The target is the Hpt domain protein from Rosistilla.

Target sequence: MSELPKDDKPWIDRLGECTGNHHESMVAVAEGLVMELPDVSQRLRVAIAGGTPKEIERYGHTLKSCLKYVSSGDEVALAEEIERCGRESRVSDAVALYDQLQPTVQAWQDRVQQWLDRQ

Starting minibinder sequence: MLEELVEKLLEILEEARKKGEKDPKKIEKKIEKAVKEAGIKDAVIFVELFDNDDSLLVKVIVEIGGKKKKIIIFYRWDKYGDASQNARIRER

Predicted structure:
């Protein structure tokens, strides 16, 4: 089970950098992330289950780009590897990587939502 | 009323995405035109673009009535044409 760092400062600083360091902008992007992450994760799951390499590449890339607003860590590298699996038609490899990544995506959804609730 | 303007602004951003437009001045001009056509004279418009190498995030803020009302749009798109948007109207 994946756990995110307990300290919020690093990810909030990164979100700020990515959005121009305005509180309203940070809140708006955070709201978008909470909505987008579950949708992209579900689309990626469907793509892997359907064995569609181009969609795996597409949604792996999108998930990577979304996670980069809060992280530069291992989950970004996992999303990048899933994207590569799609590009290289290695569908079965993406299954294990998705299973490894998804709890962390859910954790980011929860962490960002908790921060939003305090804003 | 502002909801109709938001829809128009999202159309402008979608056209920019389809064209691969990365010049915020060109986007801003189209947004200014739409805001004026909606009858809003006192708007302050901010357009910024943030590129994280995997996607482009387009930020549009329209401040109306000395910040009494704000339209805040974030429109994210990437090289595969996937896009997502978050549009909010804030009132005091």
């Amino acid at each position: 089970m994946s756990e995110l760092p307990k300290d919020d400062k690093p990810w909030i600083d990164r979100l700020g950098e990515c959005t121009g360091n305005h509180h309203e902008s940070m809140v708006a992007v955070a709201e978008g992330l909470v909505m987008e992450l579950p949708d992209v994760s579900q689309r990626l799951r469907v793509a892997i289950a359907g064995g569609t390499p181009k969609e795996i590449e597409r949604y792996g890339h999108t998930l990577k780009s979304c996670l980069k607003y809060v992280s530069s860590g291992d989950e970004v590298a996992l999303a990048e590897e899933i994207e590569r699996c799609g590009r290289e038609s290695r569908v079965s490899d993406a299954v294990a990587l998705y299973d490894q990544l998804q709890p962390t995506v859910q954790a980011w959804q929860d962490r960002v939502q908790q921060w939003l609730d305090r804003q | 009323m502002l909801e109709e303007l938001v829809e128009k602004l999202l159309e402008i951003l979608e056209e920019a995405r389809k064209k691969g437009e990365k010049d915020p001045k060109k986007i801003e001009k189209k947004i200014e035109k739409a805001v004026k056509e909606a009858g809003i004279k006192d708007a302050v418009i901010f357009v910024e673009l943030f590129d994280n190498d995997d996607s482009l995030l387009v930020k549009v803020i329209v401040e109306i009535g000395g910040k009494k009302k704000k339209i805040i749009i974030f429109y994210r798109w990437d090289k595969y044409g996937d896009a997502s948007q978050n549009a909010r109207i804030r009132e005091r």

Every structure and every effect on binding described here comes from computer prediction, not from measurement.

The starting binder is the first parent, the design against which a mutant is judged. Its loop residue S55 only grazes the target's S65 and Y69. What does S55N do?

Predicted affinity is lower, and the parent stays. The mutant cannot be placed reliably on the target, so there are no contacts to explain the loss. The larger amide may fit this loop poorly.

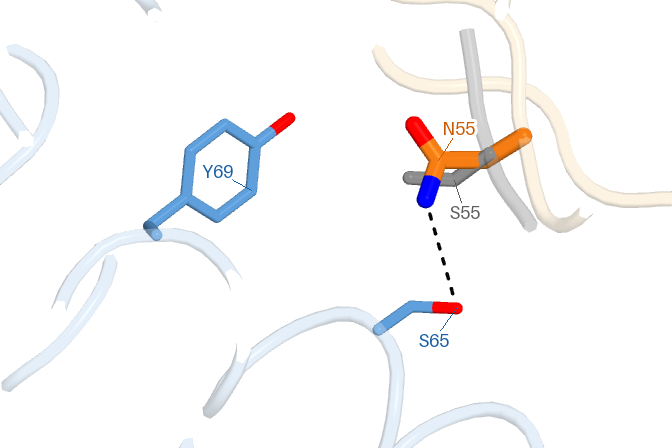
S55N near the target's S65 and Y69, with the old side chain gray, the new one orange and target residues blue. The close-ups each come from a single predicted structure, whose polar contacts are dashed; only those that persist from model to model count as bonds in the text.

On binder strand 2, K59 lies against the target's S25 and hydrogen-bonds to it. What is the effect of K59T?

Predicted affinity is much higher, and this mutant becomes the parent. T59 still touches S25, without the hydrogen bond. The binder's F46 now reaches the target's H22, and E48 replaces F50 against T19 and G20, while N52 loses its backbone hydrogen bond to K68. Threonine is short and favors strands, so it probably lets the sheet settle better against the target.

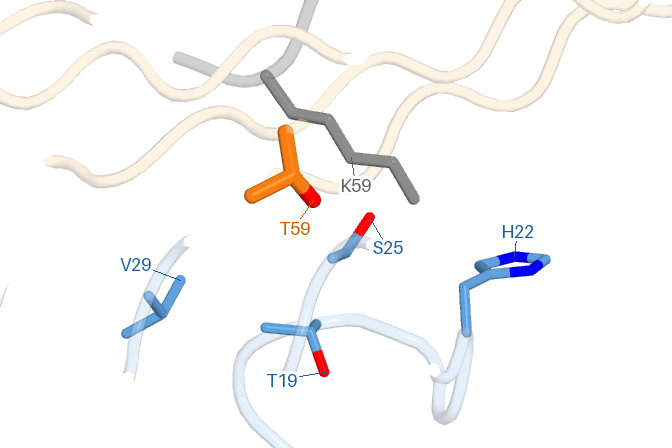
K59T with the target's T19, H22, S25 and V29.

F46, on binder strand 1, now rests against H22 in a target loop. How does F46S fare?

The mutant has lower predicted affinity and is dropped. S46 makes no lasting contact, and the binder's E48 leaves T19 and G20, although D51 gains a salt bridge to the target's R14. In this parent, the ring may help hold strand 1 beside the target loop.

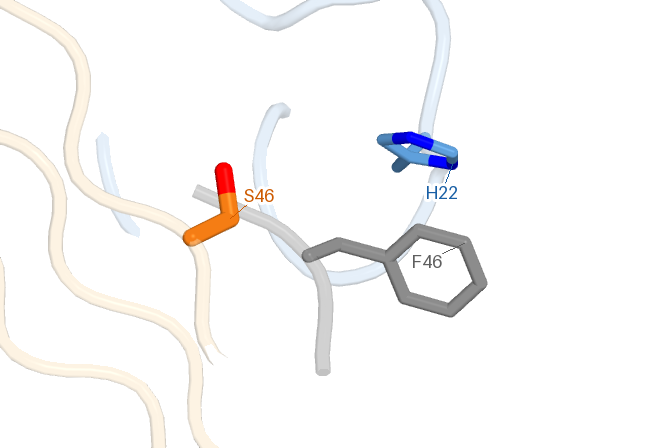
F46S beside the target's H22.

The binder's loop residue D54 brushes the target's H61, I61 on strand 2 touches H22, and K70 on strand 3 forms a salt bridge with E24. What follows from D54Y/I61S/K70R?

Predicted affinity is much lower, so the parent is kept. The binder adopts a different pose, with Y54 against H61, S61 off the target, and R70 pairing with both E24 and E31. The added salt bridge does not rescue the combination, and no single substitution can be blamed.

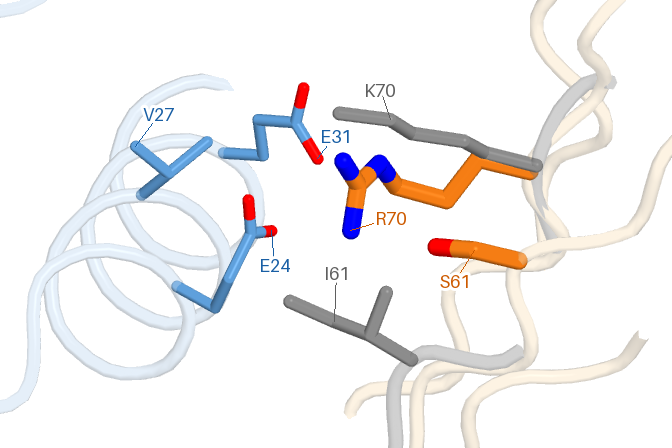
K70R and I61S with the target's E24, V27 and E31, the old binder overlaid on the new pose.

On binder strand 3, I72 touches the target's E24 and D78 skims H61 and T62, while R90 on strand 4 forms a salt bridge with E24. What about I72V/D78R/R90E?

This mutant is discarded, with far lower predicted affinity and no dependable placement on the target. E90 would put an acid near E24, and R78 a long cation beside H61. Either could be unfavorable, but their effects are not separated.

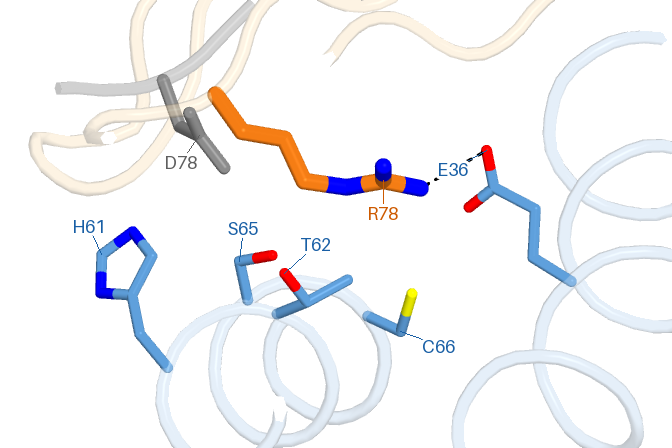
D78R with the target's E36, H61, T62, S65 and C66.

E48, on binder strand 1, lies against the target's T19 and G20. How does E48R compare with the parent?

Its predicted affinity is lower, and E48 stays. R48 touches T19 but no longer G20, and the binder's N52 loses its hydrogen bond to the backbone of S65. The longer, positive side chain may sit less well against this turn.

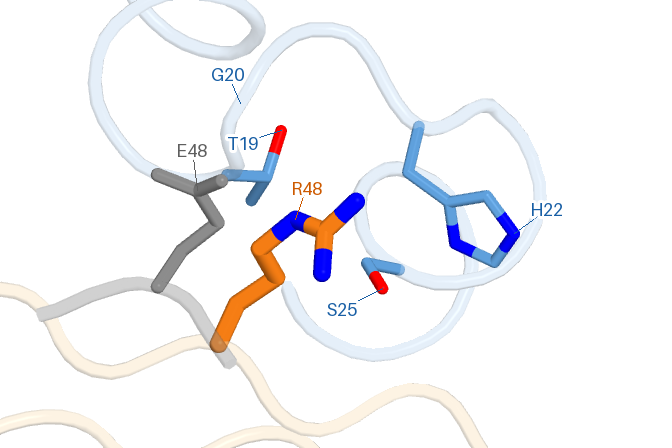
E48R with the target's T19, G20, H22 and S25.

The ring of F74, on binder strand 3, covers A28 and V29 of a target helix. What happens with F74A?

Predicted affinity is higher, making this the new parent. A74 touches both residues, and the binder's N86 gains a hydrogen bond to the backbone of A28. A methyl group seems sufficient for this small hydrophobic patch, and removing the ring may let the sheet approach more closely.

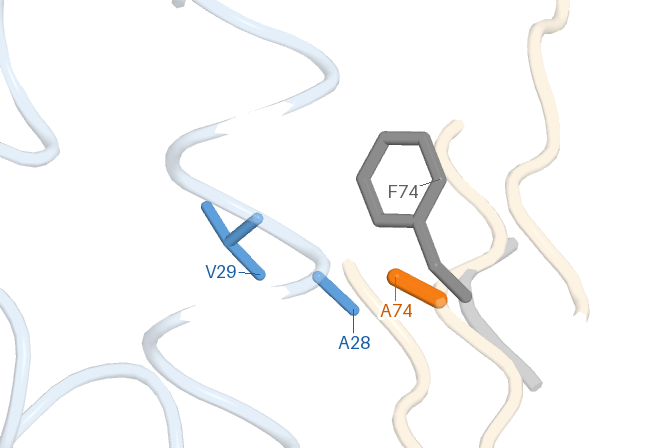
F74A facing the target's A28 and V29.

The binder's I72 still leans on the target's E24. What does I72V do by itself?

Predicted affinity is essentially unchanged, and the parent is retained. V72 keeps the contact, so isoleucine's extra carbon appears dispensable. This hints that D78R or R90E drove the earlier triple mutant's loss, though that had a different parent.

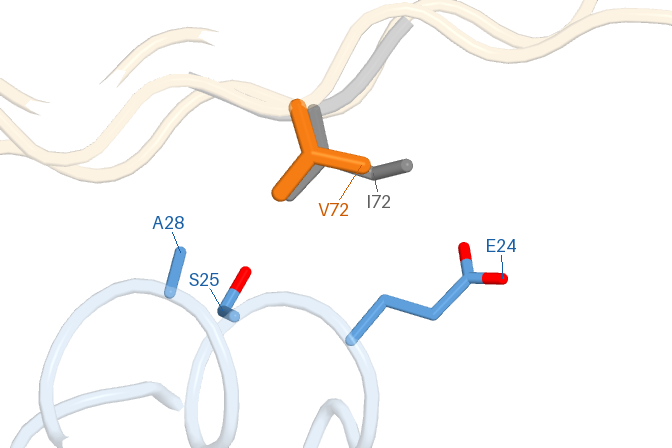
I72V with the target's E24, S25 and A28.

E14, in binder helix 1, has no regular target contact, L56 on strand 2 just reaches the target's Y69, and K70 forms a salt bridge with E24. What is the result of E14D/L56V/K70I?

Predicted affinity is higher, and all three substitutions pass into the parent. D14 and I70 make no lasting contact, and V56 still only grazes Y69. The binder's N52 and D54 gain backbone hydrogen bonds to K68 and H61, respectively, while D53 loses a salt bridge to K68. Valine and isoleucine favor strands and might steady the sheet, but the credit cannot be assigned. The K70 salt bridge is evidently not essential.

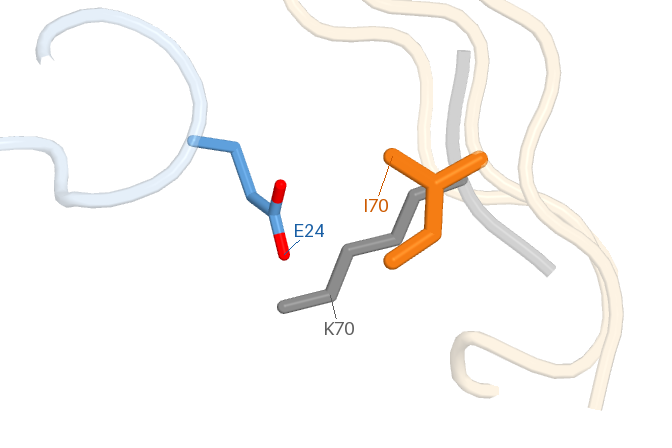
K70I near the target's E24.

M1, at the binder's N terminus, has no sustained contact with the target. Does M1S matter?

Predicted affinity stays about level, and M1 remains. S1 is also away from the interface, which probably explains the result. A salt bridge appears between the binder's K79 and the target's E83, without evident benefit.

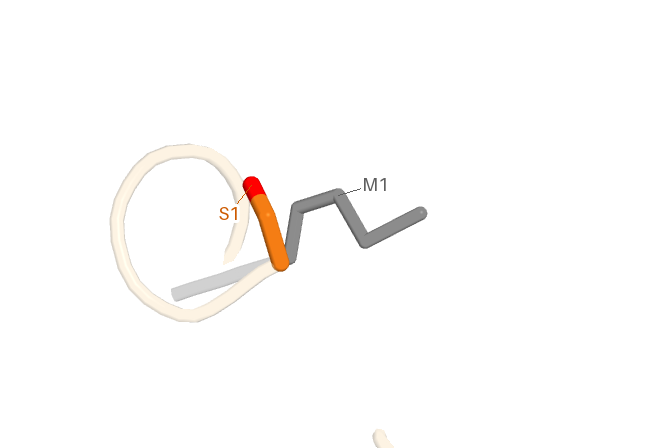
M1S, with no target residue close enough to draw.

The binder's S55 now hydrogen-bonds to the target's Y69, L57 on strand 2 touches V29 and Y69, and loop residue K79 lies against H61, near the like-charged R87. How does S55I/L57V/K79E fare?

Predicted affinity is far lower, and none of these is kept. No trustworthy complex emerges. Isoleucine cannot make the serine's hydrogen bond, and valine may fall short of the hydrophobic patch, but these are conjectures. Any benefit from placing an acid near R87 is hidden.

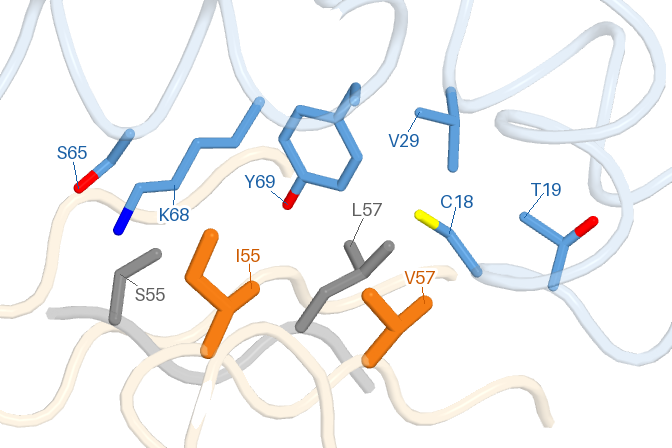
L57V and S55I with the target's C18, T19, V29, S65, K68 and Y69.

In this parent too, E48 sits against the target's T19 and G20. What does E48Y bring?

Predicted affinity is lower, so glutamate stays. Y48 hydrogen-bonds to the target's R14 and E17 and touches C18, but the pose shifts. The binder's F46 leaves H22, and the hydrogen bonds from N52 to K68 and from S55 to Y69 disappear. As with arginine, a larger side chain here seems to cost contacts elsewhere.

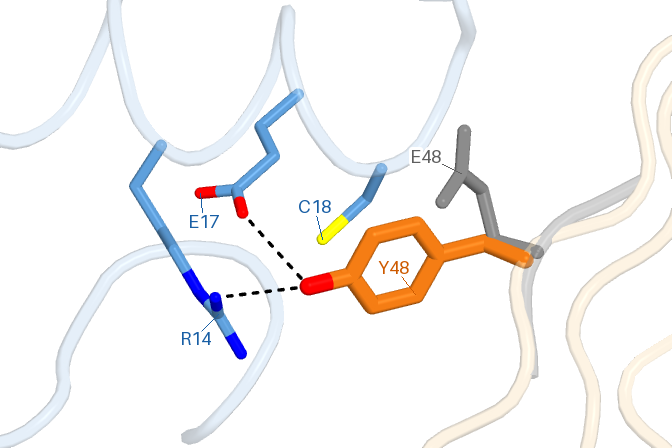
E48Y with the target's R14, E17 and C18, the old binder overlaid on the new pose.

D82, on binder strand 4, forms a salt bridge with the target's R58. What is the effect of D82Q?

Predicted affinity hardly moves, and the parent stands. Q82 makes no persistent contact, and the binder's Y80 loses its hydrogen bond to E57. These polar interactions may gain little over contact with water.

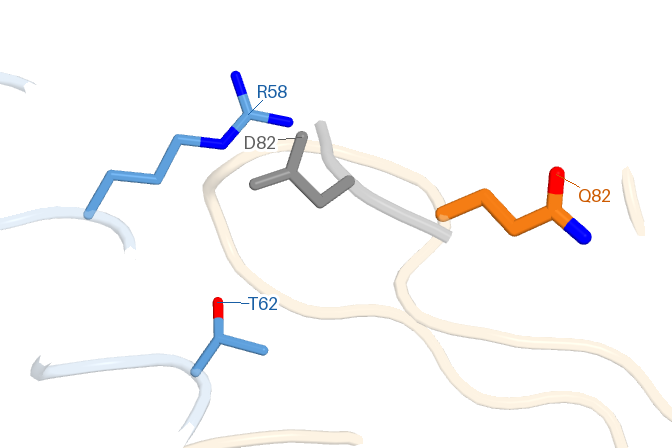
D82Q near the target's R58 and T62.

The binder's F46 still touches the target's H22. What does F46S do now that the parent carries F74A and E14D/L56V/K70I?

Predicted affinity is about the same, and F46 is retained. S46 only brushes H22, while the binder's L57 gains contact with C18 and F50 leaves Y69. Since the same substitution was harmful earlier, the intervening changes may have made the pose less dependent on this ring.

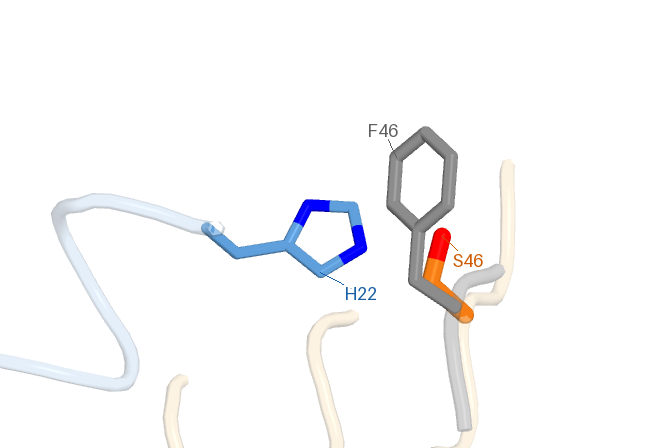
F46S next to the target's H22.

R88, on binder strand 4, pairs with the target's E31 in a salt bridge. What comes of R88S?

There is no appreciable change in predicted affinity, so the parent stays. S88 loses touch with the target, while the binder's K79 gains a salt bridge to E83. Either that compensates or the original pair contributes little.

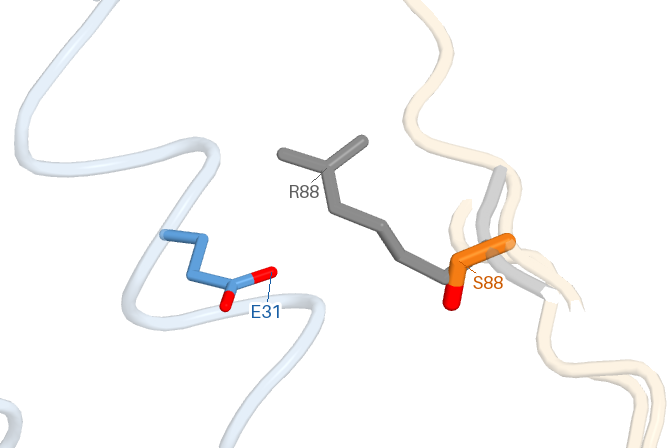
R88S near the target's E31.

The binder's D54 forms salt bridges with the target's K64 and K68 and a backbone hydrogen bond to H61. S55 hydrogen-bonds to Y69, and N86 on strand 4 to E31 and the backbone of A28. How does D54T/S55T/N86R compare?

Predicted affinity is lower, and the mutant is set aside. T54 keeps the H61 bond and hydrogen-bonds to K68, but has no charge to pair with the lysines. T55 keeps the Y69 bond. R86 forms a salt bridge with E31 but gives up the bond to A28, and the binder's A74 leaves V29. Lost charge pairing or a looser fit over the helix could each be responsible.

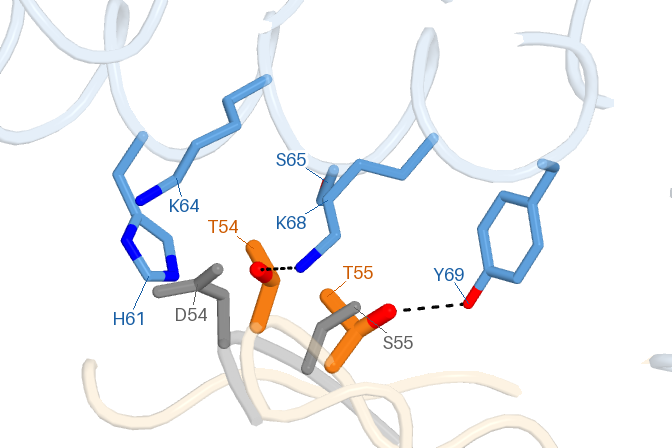
D54T and S55T with the target's H61, K64, S65, K68 and Y69.

The best design overall is the starting binder with E14D/L56V/K59T/K70I/F74A. Its modelled interface is confident, and its predicted affinity is much higher than at the start.

Its sequence: MLEELVEKLLEILDEARKKGEKDPKKIEKKIEKAVKEAGIKDAVIFVELFDNDDSVLVTVIVEIGGKKKIIIIAYRWDKYGDASQNARIRER

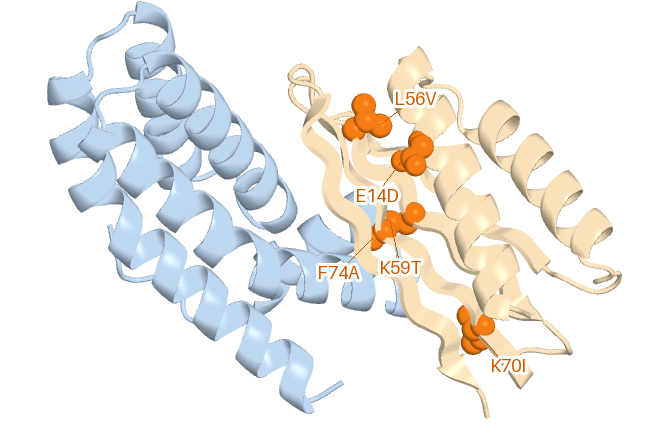
The whole final complex, with the target pale blue, the binder pale orange and the substituted side chains as orange spheres.

For this target, the predictions favor a sheet that presents small side chains to the helix carrying S25, A28 and V29. Threonine at binder position 59 and alanine at 74 have the clearest support, and either isoleucine or valine serves at 72. At 48, glutamate is preferred to arginine or tyrosine beside the target's T19 and G20, while the value of F46 against H22 depends on the parent.

The favored design also has L57 against the target's V29 and Y69, S55 bonded to Y69, an acidic D54 beside K64 and K68, and N86 bonded to the backbone of A28. Mutants altering these fare worse, though only S55N isolates a position. The binder's R76 and S84 engage E36, and Y80 lies against E57, R58 and H61, but none of these is varied.

The salt bridges from binder positions 70, 82 and 88 each appear dispensable. The predictions argue against bulk at 48, 59 and 74, against enlarging S55, and against new polar contacts that come at the cost of the sheet's existing fit.